# Designing a minibinder against a resolvase-type recombinase

The target was a resolvase/invertase-type recombinase catalytic domain-containing protein from Bacteroidota.

Target sequence: MAINKYHQVGEIDNVRCSIVEQSIDSKRAEFLKSVLTLNGYEVVVAQKSDDAFDVGVTDLLFNIQMAIYGRYLKTKEGKVITPEEWKRMA

Starting binder: SDLERVLRLADQAIENAGDEARLERIAERLARTAVERFRDPEAAMRLVGKRTFYRAMNSGREDAMEVFKVVQLRLWAAYDRAEAEANQ

The two are predicted to dock like this:
């Protein structure tokens, strides 16, 4: 159940997930999967159409706003991923 | 305590959602207090972030969530400036 538009739980490929992003292209889906996996999350990616993917994580307490603005997500070099870097990656 | 002061400023920021000028002053004061009193940026960001995020979520107001973002970005910038100054 979503508390508001910033936290949604749903199913991706029949897996209950915290929804990260929906209807994104393959490049962005690969970026999200790579970063989230690196930071210890179990990621689920489902293709909805030709170049539209949904991405979620199995941690039902995960919230992307909290992760980004709380500095949870780091690159493999250990640098914090900024909100601008998160938005810029295509 | 320093913790209580920072958390009260976070609460005040949420209480002033929708008043941009006042929110800016509170967020700046919060960021300055945090940098001066807490040397661990990740701990400060998480503590303040949790407080403002869950207060915003529980309020149900969309502009309260913007407060969370404003506060976190001000803290982030303040700690970045402090780190840059220390490395000169």
């Amino acid at each position: 159940m979503a508390i508001n538009k910033y936290h949604q739980v749903g199913e991706i490929d029949n897996v209950r997930c915290s929804i990260v992003e929906q209807s994104i292209d393959s490049k962005r889906a690969e970026f999200l999967k790579s970063v989230l996996t690196l930071n210890g999350y179990e990621v689920v990616v489902a293709q909805k159409s030709d170049d539209a993917f949904d991405v979620g994580v199995t941690d039902l307490l995960f919230n992307i706003q909290m992760a980004i603005y709380g500095r949870y997500l780091k690159t493999k070099e250990g640098k914090v991923i900024t909100p601008e870097e998160w938005k810029r990656m295509a | 305590s320093d913790l209580e002061r920072v958390l009260r400023l976070a609460d005040q920021a949420i209480e002033n959602a929708g008043d941009e000028a006042r929110l800016e002053r509170i967020a700046e004061r919060l960021a300055r207090t945090a940098v001066e009193r807490f040397r661990d940026p990740e701990a400060a960001m998480r503590l303040v972030g949790k407080r403002t995020f869950y207060r915003a979520m529980n309020s149900g107001r969309e502009d309260a969530m913007e407060v969370f973002k404003v506060v976190q970005l001000r803290l982030w910038a303040a700690y970045d400036r402090a780190e840059a100054e220390a490395n000169q």

Every structure and binding outcome here was computed rather than measured.

## Binder helices 3 and 4

The first design made M57Q in helix 3 of the starting binder, which had no reliable pose from which to read contacts. The substitution greatly strengthened the predicted interaction and became the reference, the design on which later substitutions were built and judged until another surpassed it. Q57 only grazed target N4, too little to explain the gain.

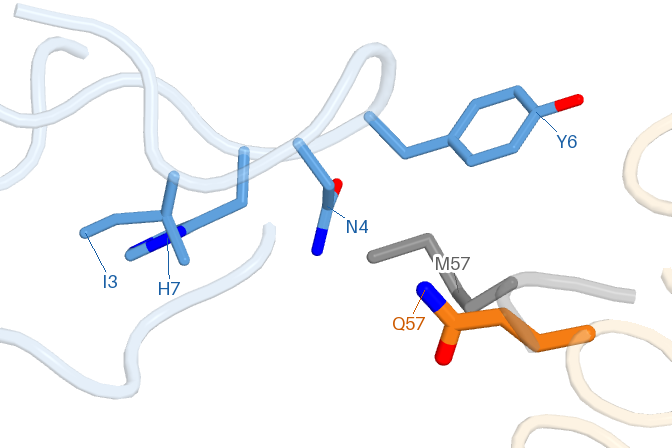
M57Q near target I3, N4, Y6 and H7, with the old side chain gray, the new one orange and target residues blue. In every panel, a dashed line is a polar contact in that particular model; a bond that most other predictions lack is treated as absent in the text.

M65F+D80E altered helix 4, where M65 lay against target Y6 and Q65, and D80 formed a salt bridge with target R71. The predicted change in binding was a large decrease. No credible pose remained; either the rigid ring or the longer acid may have fitted poorly.

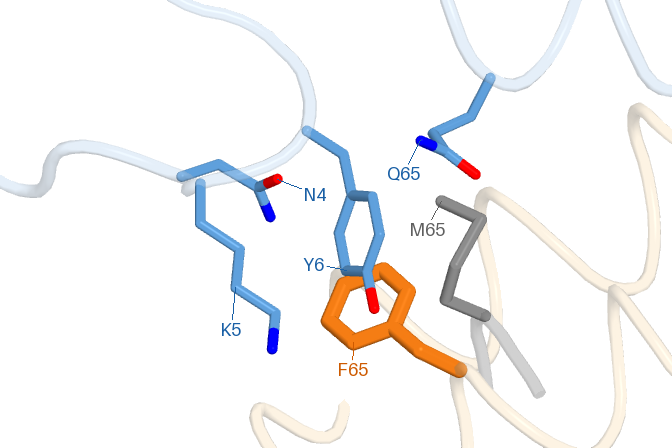
M65F beside target N4, K5, Y6 and Q65.

E42D+W76F shortened an acid paired with target K74 and replaced a tryptophan that hydrogen-bonded to the backbone of target Y69 and covered target G70 and R71. With both applied, predicted binding fell sharply. The pose became uncertain. Aspartate has less reach and phenylalanine lacks the indole NH, so either could have mattered.

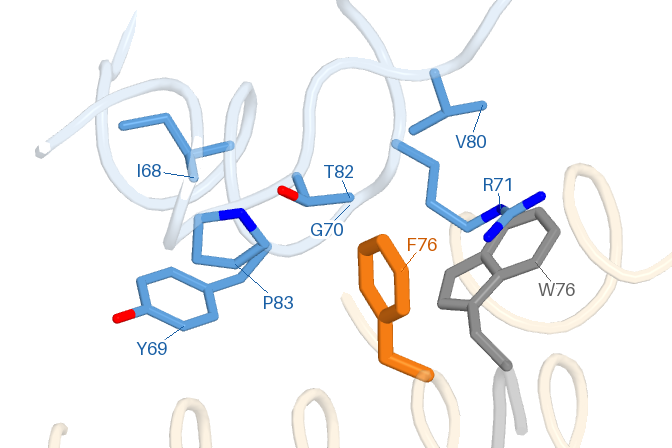
W76F near target Y69, G70 and R71.

R46K exchanged an arginine resting on target Y72, close to the like charge of target K74. It greatly weakened the modelled interaction. Lysine still met target Y72, so the contacts explained little, though positive charge alone was apparently insufficient.

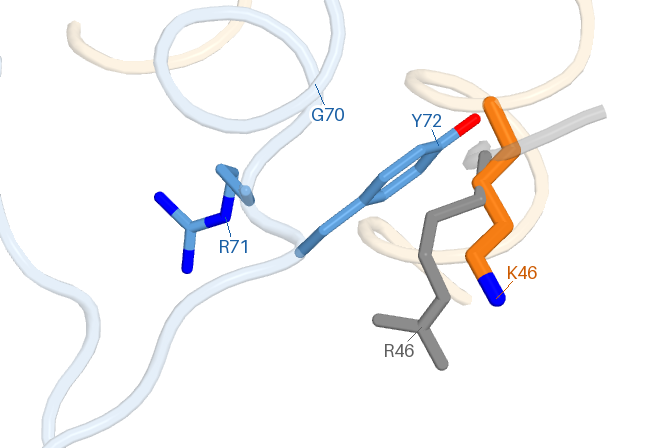
R46K beside target G70, R71 and Y72.

## The target's N-terminus and central helix

A56L+A64G replaced alanines in helices 3 and 4 that had no persistent target contact. The computed result was an increase in binding, and this design became the reference. Both new residues brushed target I3, and G64 also brushed target M1 and A2. Binder E62 gained backbone hydrogen bonds with target M1 and A2, as did binder M65 with target M1. Glycine may have made room for the terminus, but neither substitution was tested alone.

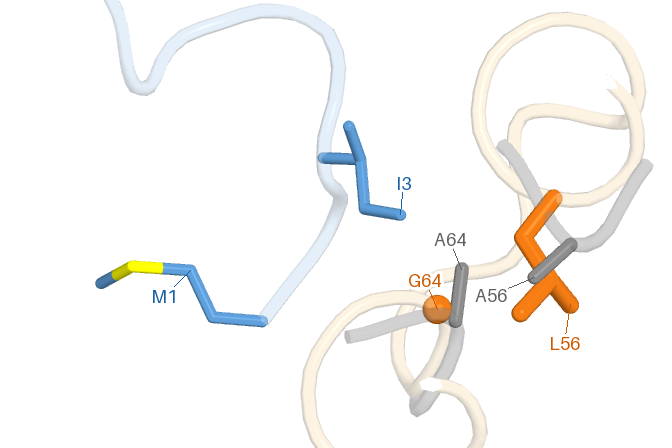
A64G and A56L near target M1 and I3.

Q57N+F68H changed a glutamine now lying on target I3 and a ring pressed against target M66 and Y69. With this pair, predicted binding went down. N57 kept its contact, but H68 only skimmed target I3 and Y69. A smaller, more polar ring may have covered this hydrophobic patch less well.

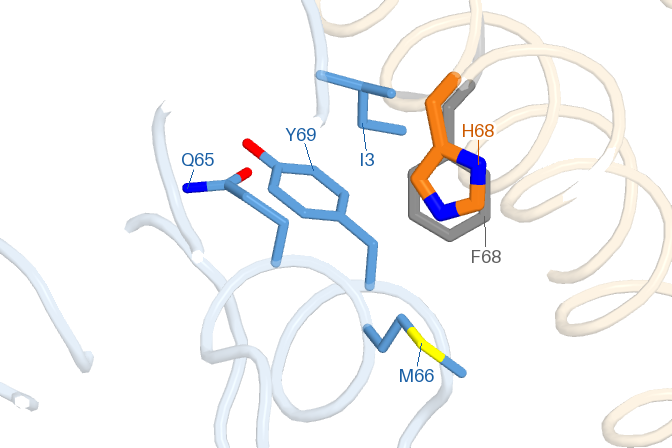
F68H among target I3, Q65, M66 and Y69.

R39G+Q57M removed a loop arginine with no lasting target contact and replaced the glutamine on target I3. Together they left the predicted interaction about the same, and were not kept. The pose shifted: M57 met target Y6, binder K69 reached target Q65, and binder F53 left target I3. Gains and losses perhaps cancelled; glutamine was evidently not indispensable in this setting.

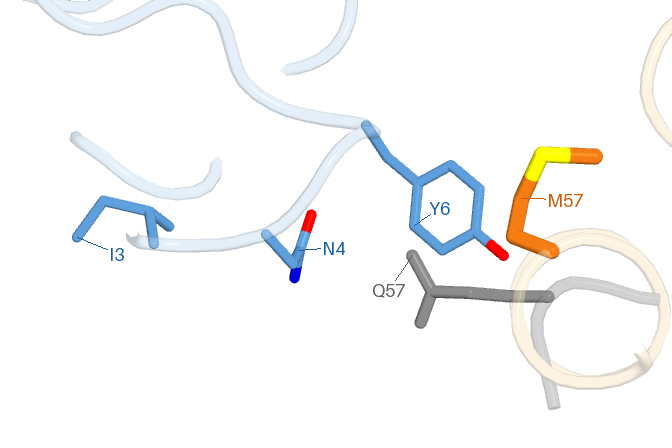
Q57M near target I3, N4 and Y6.

## Around target Y69 and the following loop

R46V+K69I replaced the arginine, now hydrogen-bonded to the backbone of target R71 as well as touching target Y72, and a lysine lying along target Y69. The predicted effect on binding was a decrease. Both new side chains kept those tyrosine contacts, but valine could not supply the hydrogen bond, and binder F68 lost target Y69. Either loss could have contributed.

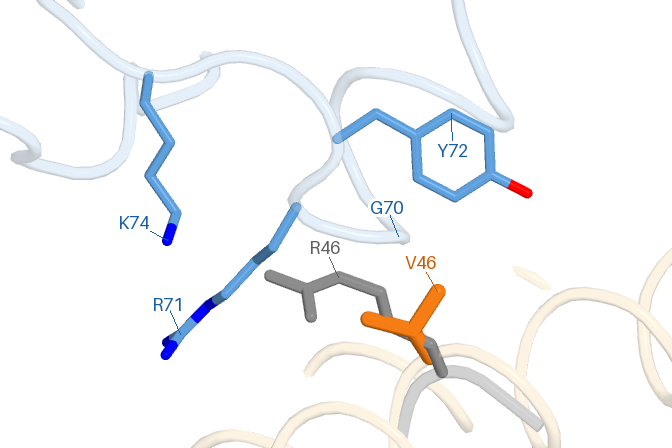
R46V beside target G70, R71, Y72 and K74.

F53Q+K69M changed a helix 3 ring nestled among target I3, N63 and M66, along with the lysine on target Y69. With these in place, computed binding dropped steeply. No dependable pose emerged. Putting an amide in a largely hydrophobic site was a plausible cause, though K69M could have shared the blame.

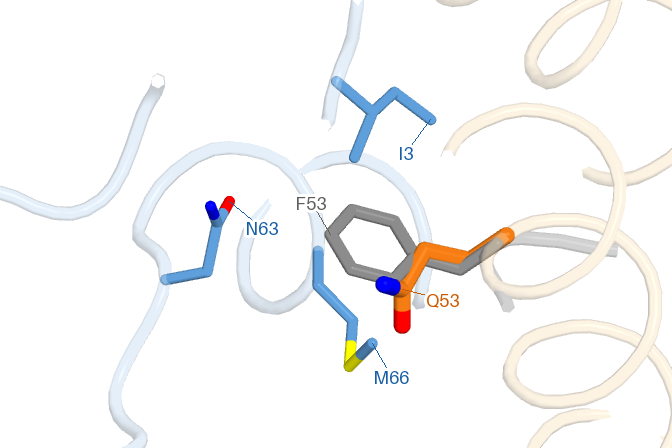
F53Q, laid onto the earlier design's pose, near target I3, N63 and M66.

D63N+F68Y neutralized a loop aspartate that grazed target M1 and added a hydroxyl to the ring on target M66 and Y69. The pair strengthened the predicted interaction and became the reference. Both positions kept their contacts. Elsewhere, binder R46 gained a hydrogen bond to the backbone of target G70, binder Q57 reached target K5, and binder G64 formed a backbone hydrogen bond with target M1. The binder seemed to have settled more snugly overall.

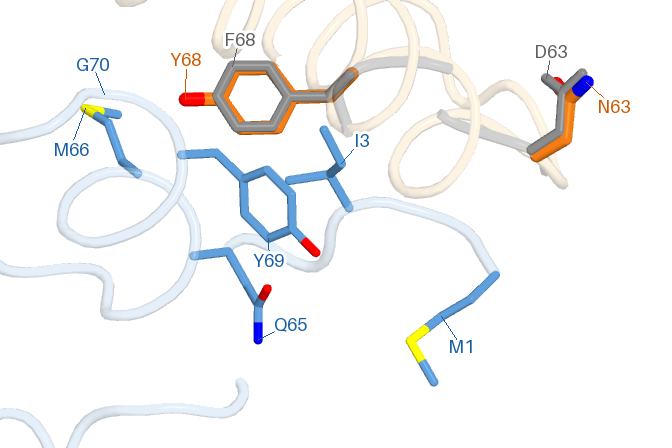
F68Y and D63N near target M1, I3, M66 and Y69.

R46F+Y68G replaced the arginine bonded to the backbone of target G70 and R71, and the tyrosine on target M66 and Y69. The modelled outcome was a large decrease in binding. F46 rested on target R71 without hydrogen bonding, G68 made no lasting contact, and binder E62 lost its backbone bond to target M1. Removing both a polar anchor and a packing ring probably loosened the whole interface.

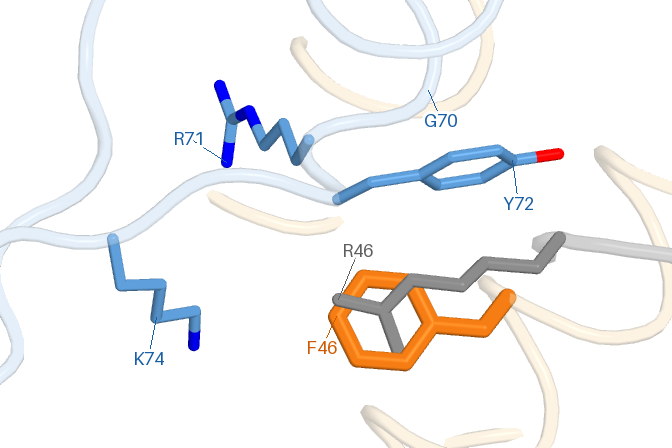
R46F beside target G70, R71, Y72 and K74.

F53W+E66G enlarged the ring among target I3, N63 and M66, and removed a glutamate that touched target M1 and hydrogen-bonded to its backbone. With both applied, predicted binding fell a long way. The pose became unreliable. Tryptophan may have been too bulky, or glycine may have released the target's terminus and destabilized helix 4.

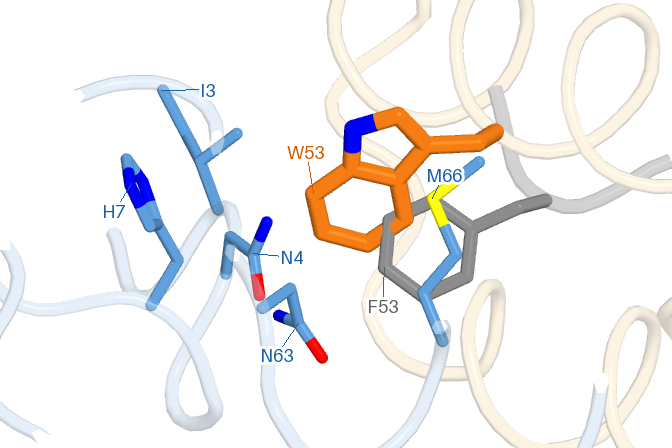
F53W among target I3, N4, N63 and M66.

Y68F removed just the hydroxyl from the ring on target M66 and Y69. It greatly weakened the computed interaction. F68 kept target Y69 but lost target M66, and binder R46 lost its backbone bonds to target G70 and R71. Tyrosine therefore mattered, at least alongside binder N63, perhaps by setting the pose, since no hydrogen bond from its hydroxyl was seen.

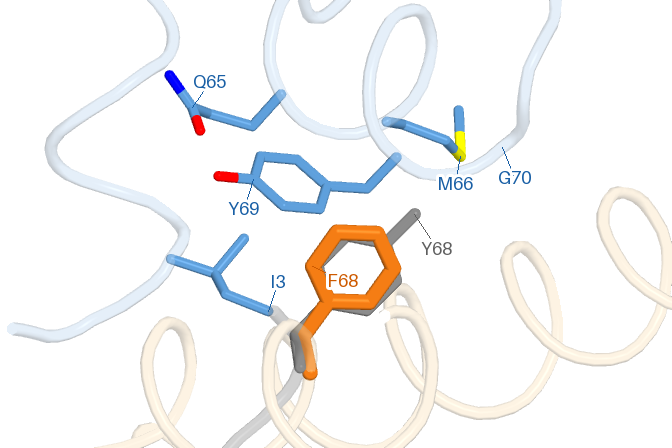
Y68F among target I3, Q65, M66 and Y69.

W76M replaced the indole that bonded to the backbone of target Y69 and covered target G70 and R71. The predicted change was a large loss of binding. M76 touched only target R71, and binder R46 lost its bond to target G70. Like the phenylalanine tried earlier, methionine lacks tryptophan's breadth and NH donor, which this site probably needed.

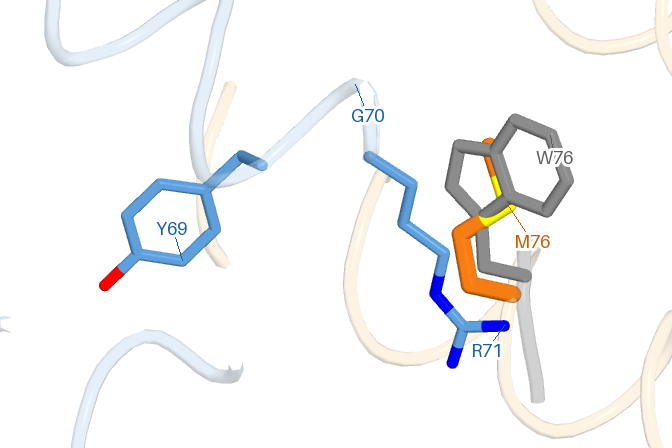
W76M beside target Y69, G70 and R71.

## Binder position 69 and the flanking contacts

K69M, this time alone, replaced the lysine along target Y69. With it, predicted binding went down. M69 touched target Q65 as well as Y69, but binder Q57 lost target K5 and binder E66 stopped packing on target M1. Extra local contact apparently came at the expense of the target's N-terminus.

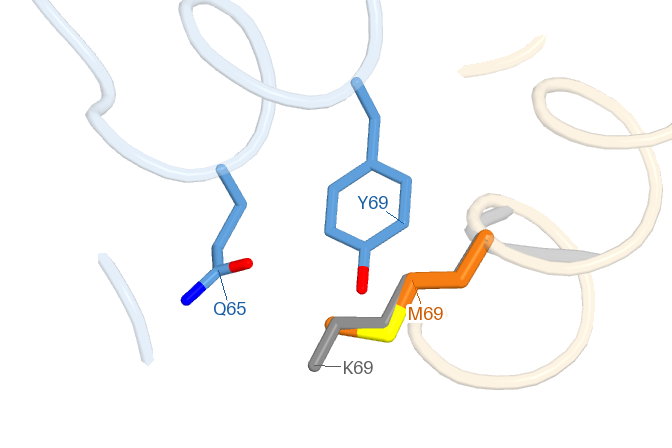
K69M beside target Q65 and Y69.

E42Q+K69S neutralized the salt-bridge partner of target K74 and shortened the lysine on target Y69. The pair weakened the modelled interaction. Q42 merely brushed target Y72 and K74. S69 hydrogen-bonded to target R71, but binder R46 lost its backbone bonds to target G70 and R71. The new bond seemingly could not make up for these losses.

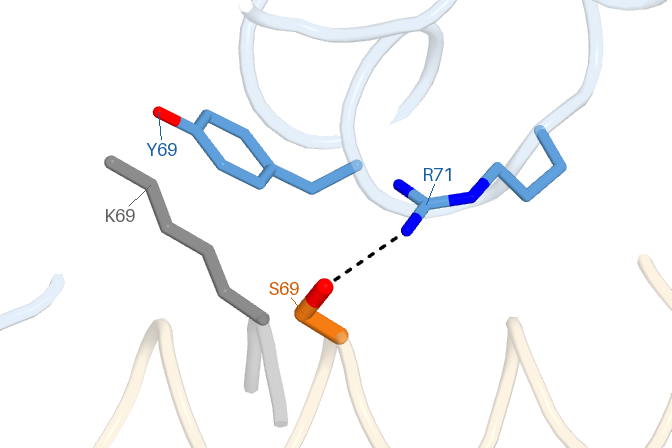
K69S near target Y69 and R71, with the old binder laid onto the new pose.

Q57L+K69L put leucines in place of the glutamine on target I3 and K5 and the lysine on target Y69. The computed effect on binding was a large decrease. L57 touched target I3 and N4, and L69 stayed on target Y69, but binder Q72 stopped packing on that tyrosine and binder R46 lost its bond to target G70. The branched side chains may have disturbed the wider fit.

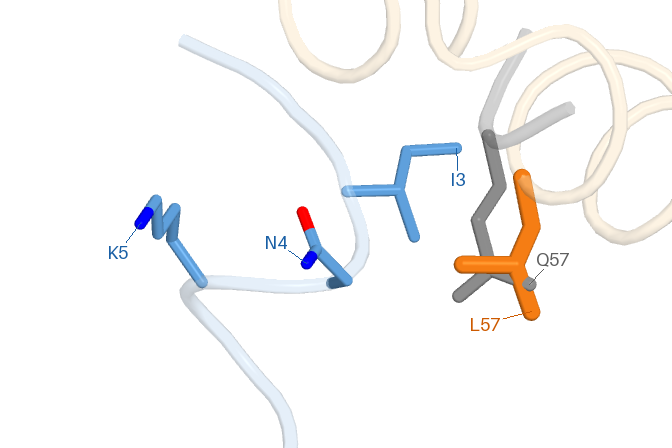
Q57L near target I3, N4 and K5.

E62D+Q72G shortened a loop residue whose backbone paired with target M1 and A2, and removed a glutamine that lay on target Y69 and bonded to its backbone. With both applied, predicted binding dropped sharply. D62 kept its backbone bonds, whereas G72 lost contact and binder R46 lost its bonds to target G70 and R71. This pointed toward Q72G without isolating it.

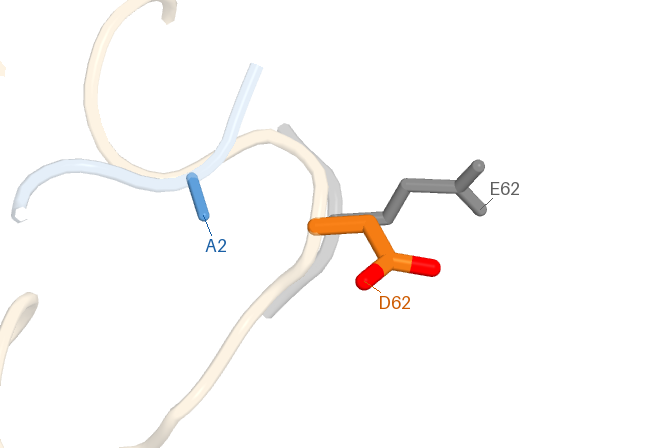
E62D beside target A2.

K50R+K69R exchanged lysines that grazed target M66 and lay along target Y69, respectively. The pair greatly weakened the predicted interaction. R50 settled on target M66, and R69 added a hydrogen bond to target Q65. As with K69M, however, binder Q57 lost target K5 and binder E66 stopped packing on target M1, suggesting a similar trade.

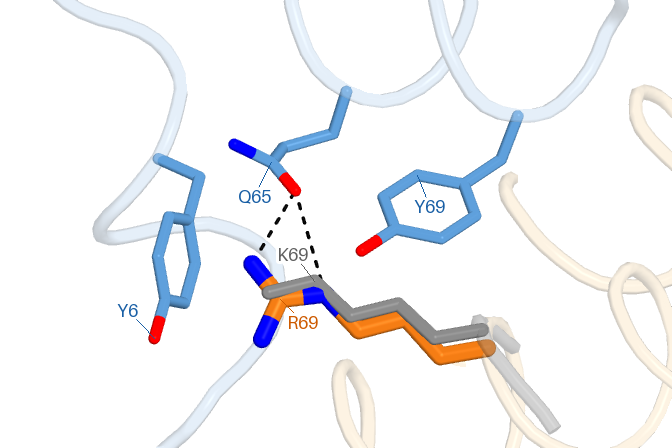
K69R near target Y6, Q65 and Y69.

## The whole interface

The best design carried A56L+M57Q+D63N+A64G+F68Y. It had a confidently modelled interface and far better predicted binding than the start.

Final binder: SDLERVLRLADQAIENAGDEARLERIAERLARTAVERFRDPEAAMRLVGKRTFYRLQNSGRENGMEVYKVVQLRLWAAYDRAEAEANQ

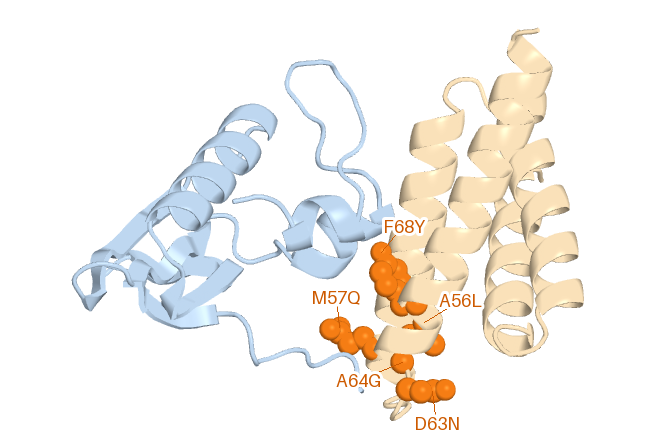
The whole final complex, with the target pale blue, the binder pale orange and side chains that differ from the start as orange spheres.

At the target's N-terminus, the predictions favored backbone pairing of target M1 and A2 with binder E62, G64 and M65, supported by binder E66, with binder Q57 against target I3 and K5. In the middle, they favored aromatic packing: binder F53, Y54 and Y68 on target M66, and binder Y68, K69, Q72 and L73 around target Y69. Along the backbone of target Y69 to R71, they favored long or broad hydrogen-bond donors, namely binder R46, Q72 and W76. Binder E42 and D80 supplied acids for target K74 and R71, though neither was tested alone.

The clearest things to avoid were lysine at binder position 46, methionine at 76 and, in the final setting, phenylalanine at 68. Every design that replaced binder K69 or F53 also fared worse, although most carried a second substitution. Overall, the predictions favored holding the target's N-terminus and its G70–K74 loop together over adding local contacts that loosened either.